Engineer: The target is an Actinomycetes protein annotated as a histone acetyltransferase Rv0428c-like SH3 domain-containing protein, possibly just one domain of it.

Its sequence is: MSEPADRPTPAQLLRSVPLGTRIVARYRTAGGFTDALGYLRRREPDICHVETRKGVVAVPLADVVAAKPVPEPPPRRPARSPDSAVPPGA

The starting minibinder, 85 residues long, is: SSEEEREYKRLIINQAIAALRGESEAMADMIINAYADEIIDEPGFSKKAVKRIFKDYVRKHPEARETAKQFARKLGVGPEFLDQQ

The predicted pose of the binder on its target:
């Protein structure tokens, strides 16, 4: 029975999940708190790098106050509906 | 197409609301903020379409009404349309 701790600290979570895991994290910044949603791409001893829609952010683990893994985004619907015009591209 | 965009937004919103199940207030706030930014940035964002999606979800999941209202508020969609279900 593998039941990991239900309440790892946010830093423990971010140190333990596989790279490529999609996560959301809240961390302290000079202007208050900031949230990052994206993929954990790189991990250093005190920093993790999260690839968000707006770019990669460096998150100091000591500043993280909440973190959670989240599901992958749903797949984009295929552009092959015969009953409607579907523009090319993304 | 607007139909495909609406369907994709429905799936994202449903995923976000499901991710909020059982979470503390602080965790829910974080999740809502992060997903709201993603939805607002999607091409073809429409408050009218988002209201319809939230109404449909709350109709199927009445227990999610308060969470959906919190999410709608963050999206800039006044949540009172969910009060009259």
């Amino acid at each position: 029975m593998s039941e990991p701790a239900d309440r790892p600290t946010p830093a423990q979570l971010l140190r333990s999940v596989p790279l490529g895991t999609r996560i959301v994290a809240r961390y302290r910044t000079a202007g208050g708190f900031t949230d990052a949603l994206g993929y954990l791409r790189r991990r250093e001893p005190d920093i993790c790098h999260v690839e968000t829609r707006k770019g990669v952010v460096a998150v100091p683990l000591a500043d993280v106050v909440a973190a959670k893994p989240v599901p992958e985004p749903p797949p984009r619907r295929p552009a092959r509906s015969p009953d409607s015009a579907v523009p090319p591209g993304a | 197409s607007s139909e495909e965009e609406r369907e994709y937004k429905r799936l994202i919103i449903n995923q976000a609301i499901a991710a909020l199940r059982g979470e503390s207030e602080a965790m829910a706030d974080m999740i809502i903020n992060a997903y709201a930014d993603e939805i607002i940035d999607e091409p073809g964002f429409s408050k009218k379409a988002v209201k319809r999606i939230f109404k449909d979800y709350v109709r199927k999941h009445p227990e999610a009404r308060e969470t959906a209202k919190q999410f709608a508020r963050k999206l800039g969609v006044g949540p009172e349309f969910l009060d009259q279900q």

Where does it sit?

Analyst: Its first two helices cover target strands carrying R22, V24 to R26, D35, L37 and A66 to K68, along with loop residue R53 and a proline-rich stretch from V70 to A79. All the structures and effects here are computed predictions about the interface, not measurements.

Engineer: Call the best design so far the template. Binder I12, in helix 1, rests against target P74. True or false: I12Y changes binding very little.

Analyst: False; predicted binding improves, and this becomes the template. Tyrosine contacts target P73 and P74 and hydrogen-bonds to R22. Its ring probably suits the prolines, while its hydroxyl offers a bond isoleucine cannot make.

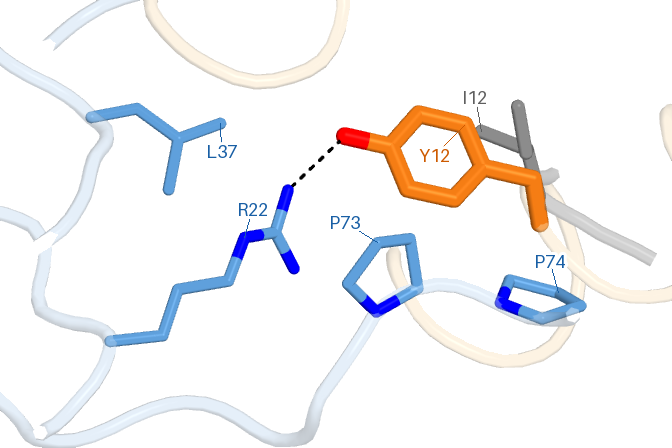
I12Y, with the old side chain gray, the new one orange, and target R22, L37, P73 and P74 blue. In every panel, a dashed line is a polar contact in that particular model; the text follows the consensus of the predictions, so the two can differ.

Engineer: Binder Y8 lies along target P74, P75 and R76, and binder A34 meets target L37. Does binding survive Y8L/A34R intact?

Analyst: No, it is predicted to weaken sharply, so the template stays. The binder cannot be placed reliably, leaving no contacts to interpret. Losing a ring beside the prolines or crowding target L37 could each be responsible.

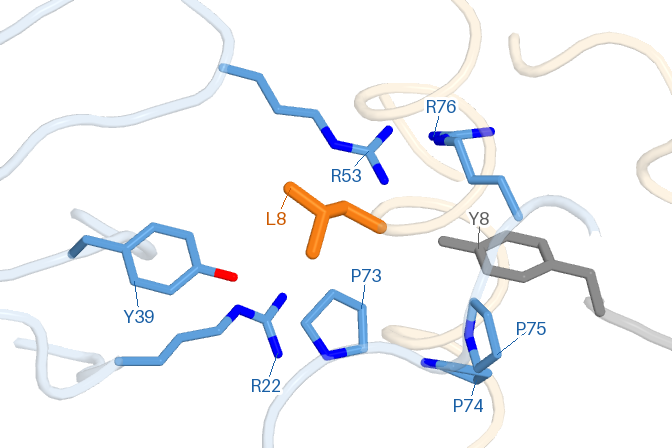
Y8L laid onto the earlier design's pose, near target R22, Y39, R53 and P73 to R76.

Engineer: Binder Q15 touches target P71 and hydrogen-bonds to R22 and the E72 backbone. Binder M30 nestles against target V24, A25, R26, A66 and A67. How would Q15A/M30L change the interaction?

Analyst: It would weaken it greatly, by prediction. Alanine makes no lasting contact, leucine trades target A67 for D35, and binder I31 leaves target K68, although binder E5 gains a salt bridge to target R76. The lost glutamine bonds may matter, but neither mutation can be blamed alone.

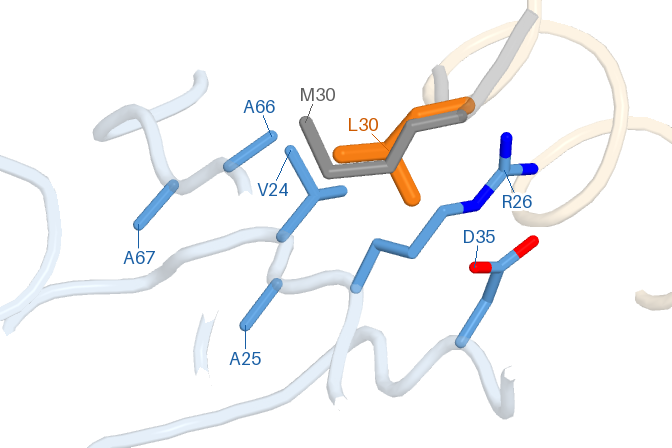
M30L beside target V24, A25, R26, D35, A66 and A67.

Engineer: True or false: M30F, replacing that same methionine on the target strands, changes binding very little.

Analyst: False; computed binding deteriorates badly, and no dependable pose emerges. A rigid ring may fit this patch less well than flexible methionine, which the template keeps.

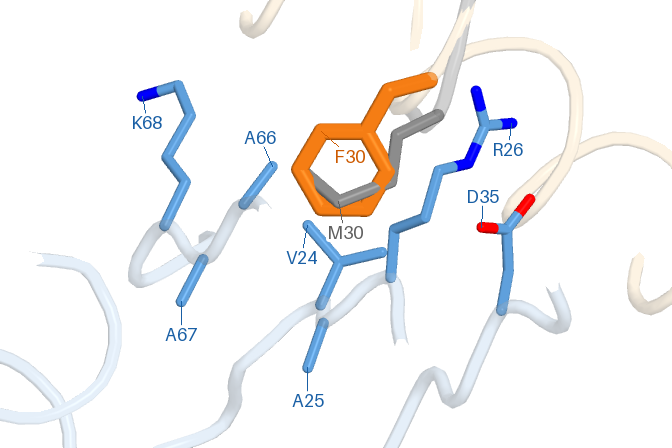
M30F with target V24 to R26, D35 and A66 to K68.

Engineer: Binder A19 grazes target K68, and binder D37 has no regular partner. Does binding survive A19L/D37K intact?

Analyst: Yes, and the prediction improves, so both join the template. Leucine reaches target V70 and P71, while lysine finds no stable contact and binder E38 loses its salt bridge to target R53. Added hydrophobic packing is a plausible cause, though the charge reversal could contribute.

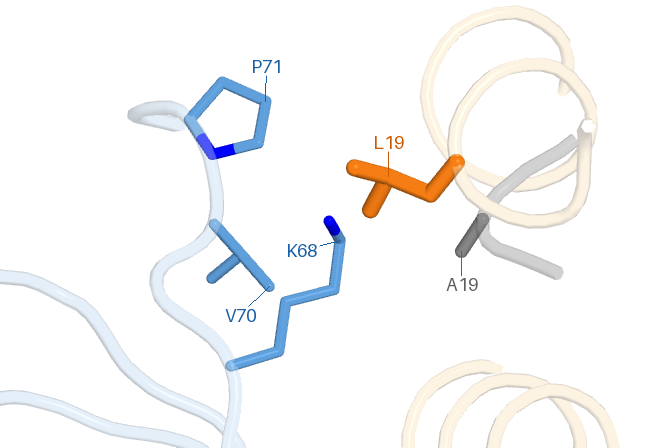
A19L beside target K68, V70 and P71.

Engineer: Binder K9, in helix 1, has no consistent contact with the target. How would K9L change the interaction?

Analyst: It is predicted to strengthen it, and K9L is carried forward. Leucine has no steady partner either, but binder E38 regains its salt bridge to target R53 while losing a backbone hydrogen bond with it. The effect may be indirect; the contacts don't settle it.

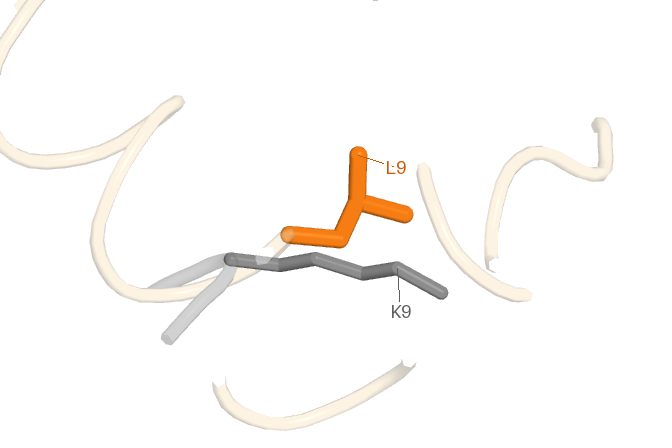
K9L, with no target residue close enough to draw.

Engineer: Binder E38, in helix 2, forms salt bridges with target R22 and R53 and leans on L37 and R53. True or false: E38Q changes binding very little.

Analyst: True, as modelled, and the template keeps E38. Glutamine retains the packing and hydrogen-bonds to both arginines, suggesting that a neutral polar partner can serve here.

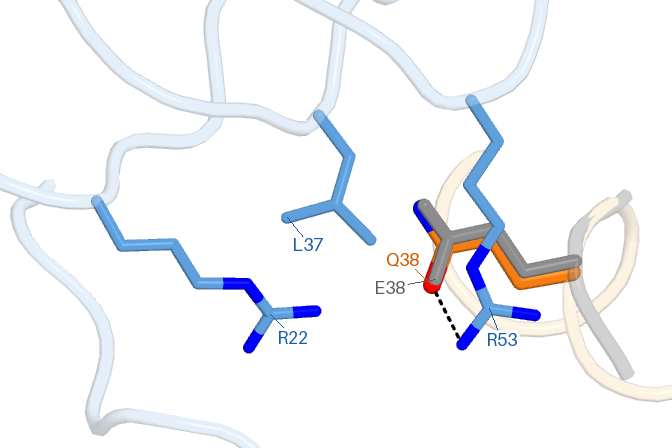
E38Q among target R22, L37 and R53.

Engineer: Binder M30 covers target V24 to R26 and A66, while E42, in a binder loop, forms salt bridges with target R53 and R76. Does binding survive M30F/E42W intact?

Analyst: No, predicted binding falls steeply. Phenylalanine adds target D35 and A67, but tryptophan only brushes R76. Binder M27, A34 and E38 lose interactions, though E5 and Y8 gain some. M30F was already damaging alone in an earlier template, so the cost of losing E42's salt bridges is uncertain.

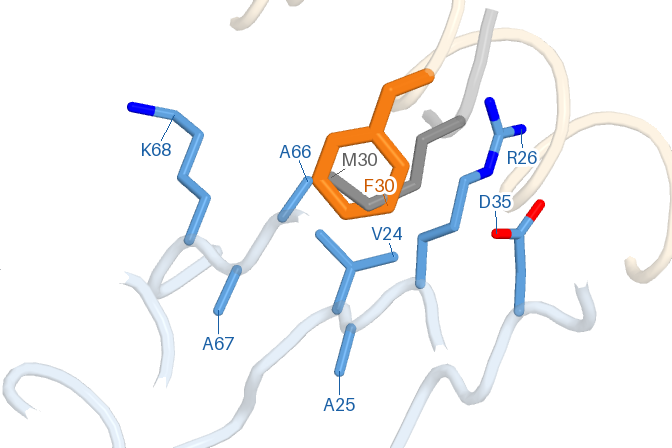
M30F against target V24 to R26, D35 and A66 to K68.

Engineer: Binder A64 and F71 sit in helix 4, without stable target contacts. How would A64S/F71L change the interaction?

Analyst: It likely wouldn't change it, going by the prediction. Neither new residue engages the target, and the template stands.

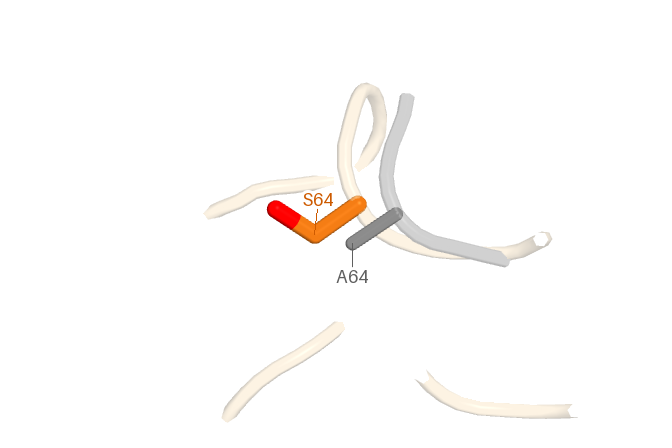
A64S, with no target residue near enough to show.

Engineer: True or false: F71L alone, at that same unengaged position, changes binding very little.

Analyst: True; computed binding is about the same. Leucine also stays off the target, so the previous pair probably wasn't hiding two opposing effects.

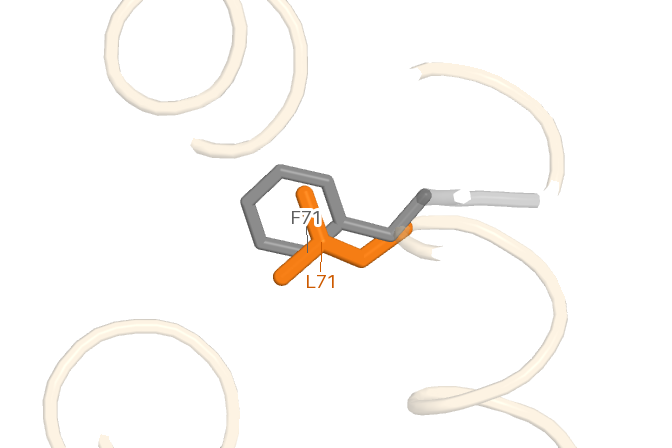
F71L, with no target residue within drawing range.

Engineer: Back at the binder methionine on target V24 to R26 and A66, does binding survive M30W intact?

Analyst: No, it is expected to weaken. Tryptophan adds target A67 and K68, but binder M27 loses target K68, binder A34 loses target L37, and binder Y35 loses its hydrogen bond to target R22. An aromatic ring here seems to unsettle the rest of helix 2. Size alone doesn't explain it, since the smaller phenylalanine brings a larger drop.

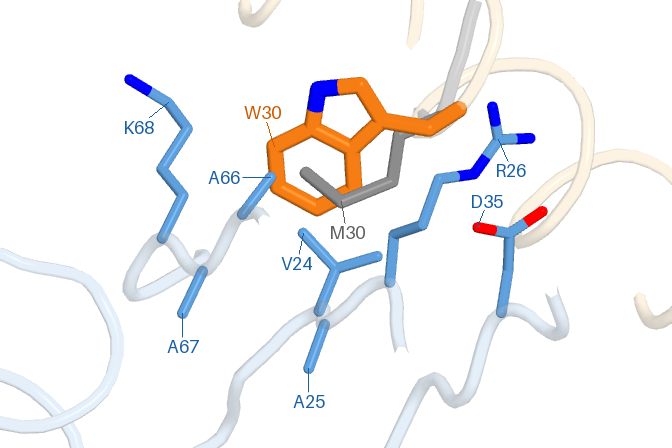
M30W beside target V24 to R26, D35 and A66 to K68.

Engineer: Binder N33, in helix 2, hydrogen-bonds to target D35. How would N33H change the interaction?

Analyst: The prediction shows little change. Histidine bonds to the same aspartate, apparently an even exchange, and N33 stays.

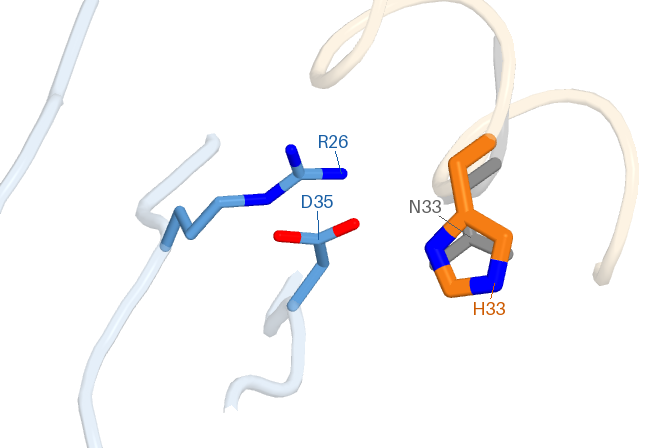
N33H near target R26 and D35.

Engineer: Binder E4, early in helix 1, touches target A79 and hydrogen-bonds to its backbone. True or false: E4Q changes binding very little.

Analyst: True, by prediction. Glutamine bonds to the backbone of target P78 instead, so one peripheral contact probably substitutes for another.

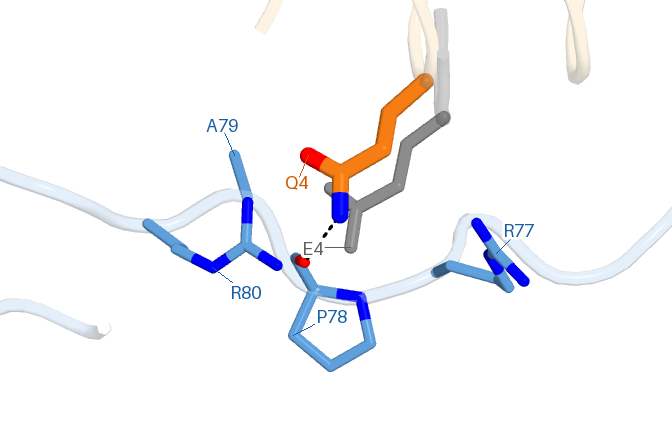
E4Q alongside target R77, P78, A79 and R80.

Engineer: Binder Y12 lies on target P73 and P74 and bonds to R22, while binder E38 pairs with target R22 and R53 and touches L37. Does binding survive Y12W/E38Q intact?

Analyst: No, modelled binding weakens. Tryptophan keeps the prolines and glutamine rests on target R53, but neither bonds to R22. Binder Y35 loses that arginine too, and binder A34 and E42 shed contacts, despite gains at Y8, E23 and D41. Since E38Q alone is tolerated, the likely cause is Y12W or the combination disrupting the bonds around target R22.

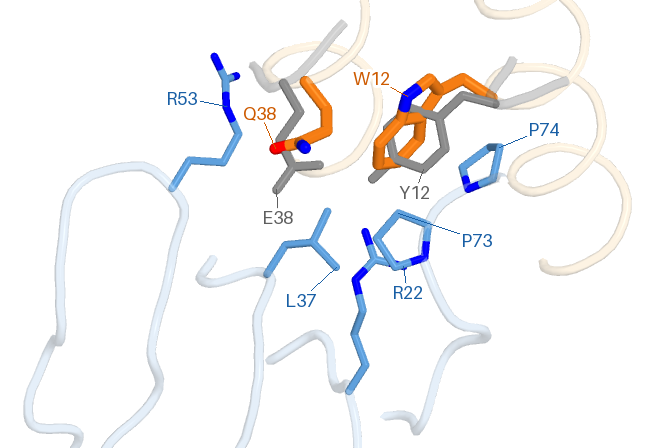
Y12W/E38Q with target R22, L37, R53, P73 and P74.

Engineer: The template still has E4 on target A79 and N33 on target D35. How would E4Q/N33H change the interaction?

Analyst: It likely wouldn't, as computed. Histidine keeps the bond to target D35, and glutamine only skims P78, which suggests the backbone bond from binder position 4 is dispensable.

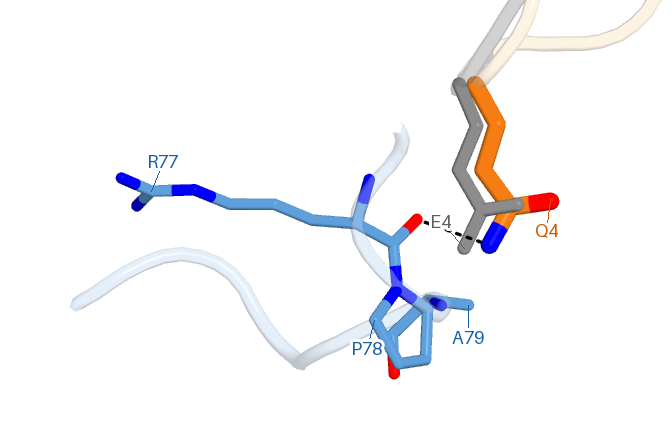
E4Q near target R77, P78 and A79.

Engineer: Does binding survive intact when E4W replaces that glutamate beside target A79?

Analyst: Yes, predicted binding holds about level, and the template is unchanged. Tryptophan lies against target R77, while binder Y35 loses its bond to target R22. This edge of the site appears to accept quite different side chains.

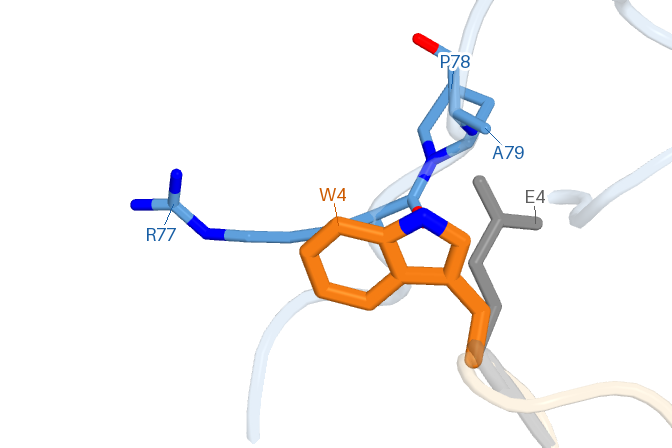
E4W, with the old binder laid onto the new pose, near target R77, P78 and A79.

Engineer: Binder K37, in helix 2, makes only glancing contact with target D35. How would K37Y change the interaction?

Analyst: It is expected to stay much the same, so K37 remains. Tyrosine touches target K54 and hydrogen-bonds to it; the contacts don't explain why that brings no gain.

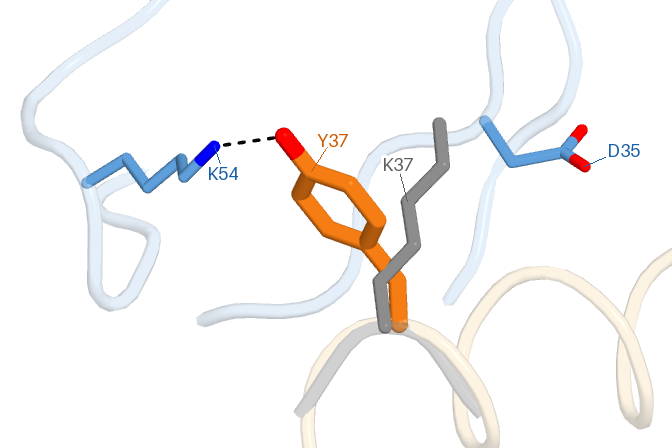
K37Y beside target D35 and K54.

Engineer: Which design comes out best overall?

Analyst: The one carrying K9L/I12Y/A19L/D37K. It is predicted to bind far better than the start, with a confidently modelled interface.

Its sequence is: SSEEEREYLRLYINQAIALLRGESEAMADMIINAYAKEIIDEPGFSKKAVKRIFKDYVRKHPEARETAKQFARKLGVGPEFLDQQ

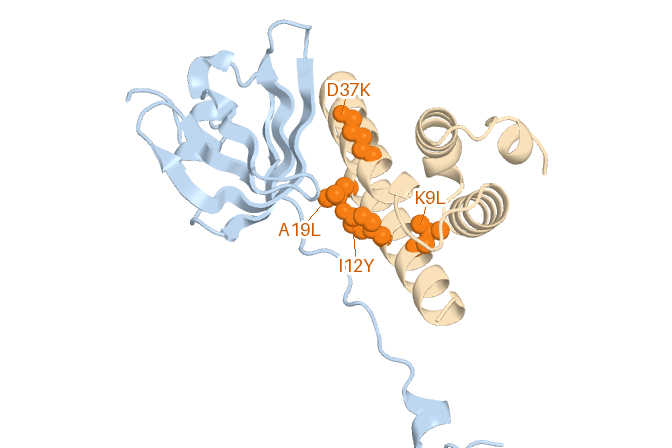
The whole final complex, with the target pale blue, the binder pale orange and side chains that differ from the start as orange spheres.

Engineer: So what does this target want from a binder?

Analyst: The predictions favor a first helix that lays rings and hydrophobic side chains along the target's proline-rich stretch, using binder Y8, L11, Y12 and L19, with Q15 bonding to the target backbone. Tyrosine suits position 12, probably because it reaches both the prolines and target R22. Leucine is preferred to lysine at binder position 9, despite lacking a steady contact. The evidence for binder Y8, Q15, L19 and K37 comes only from paired mutations.

On helix 2, they favor flexible methionine at position 30 against the target strands, with binder A34 and Y35 over target L37 and binder M27 and I31 against target K68. Around that core, acidic side chains meet the target's positive charges: binder E7, E23, D29, E38 and E42 pair with target R77, K68, R26, R22 and R53, and R53 and R76, respectively. Binder position 38 also accepts glutamine, and positions 4, 33, 37, 64 and 71 allow some variation.

The predictions argue against phenylalanine or tryptophan at binder position 30, against the pairs Y8L/A34R and Q15A/M30L, and against removing several bonds to target R22 at once. An extra contact is no guarantee of better predicted binding, especially when neighboring residues lose theirs.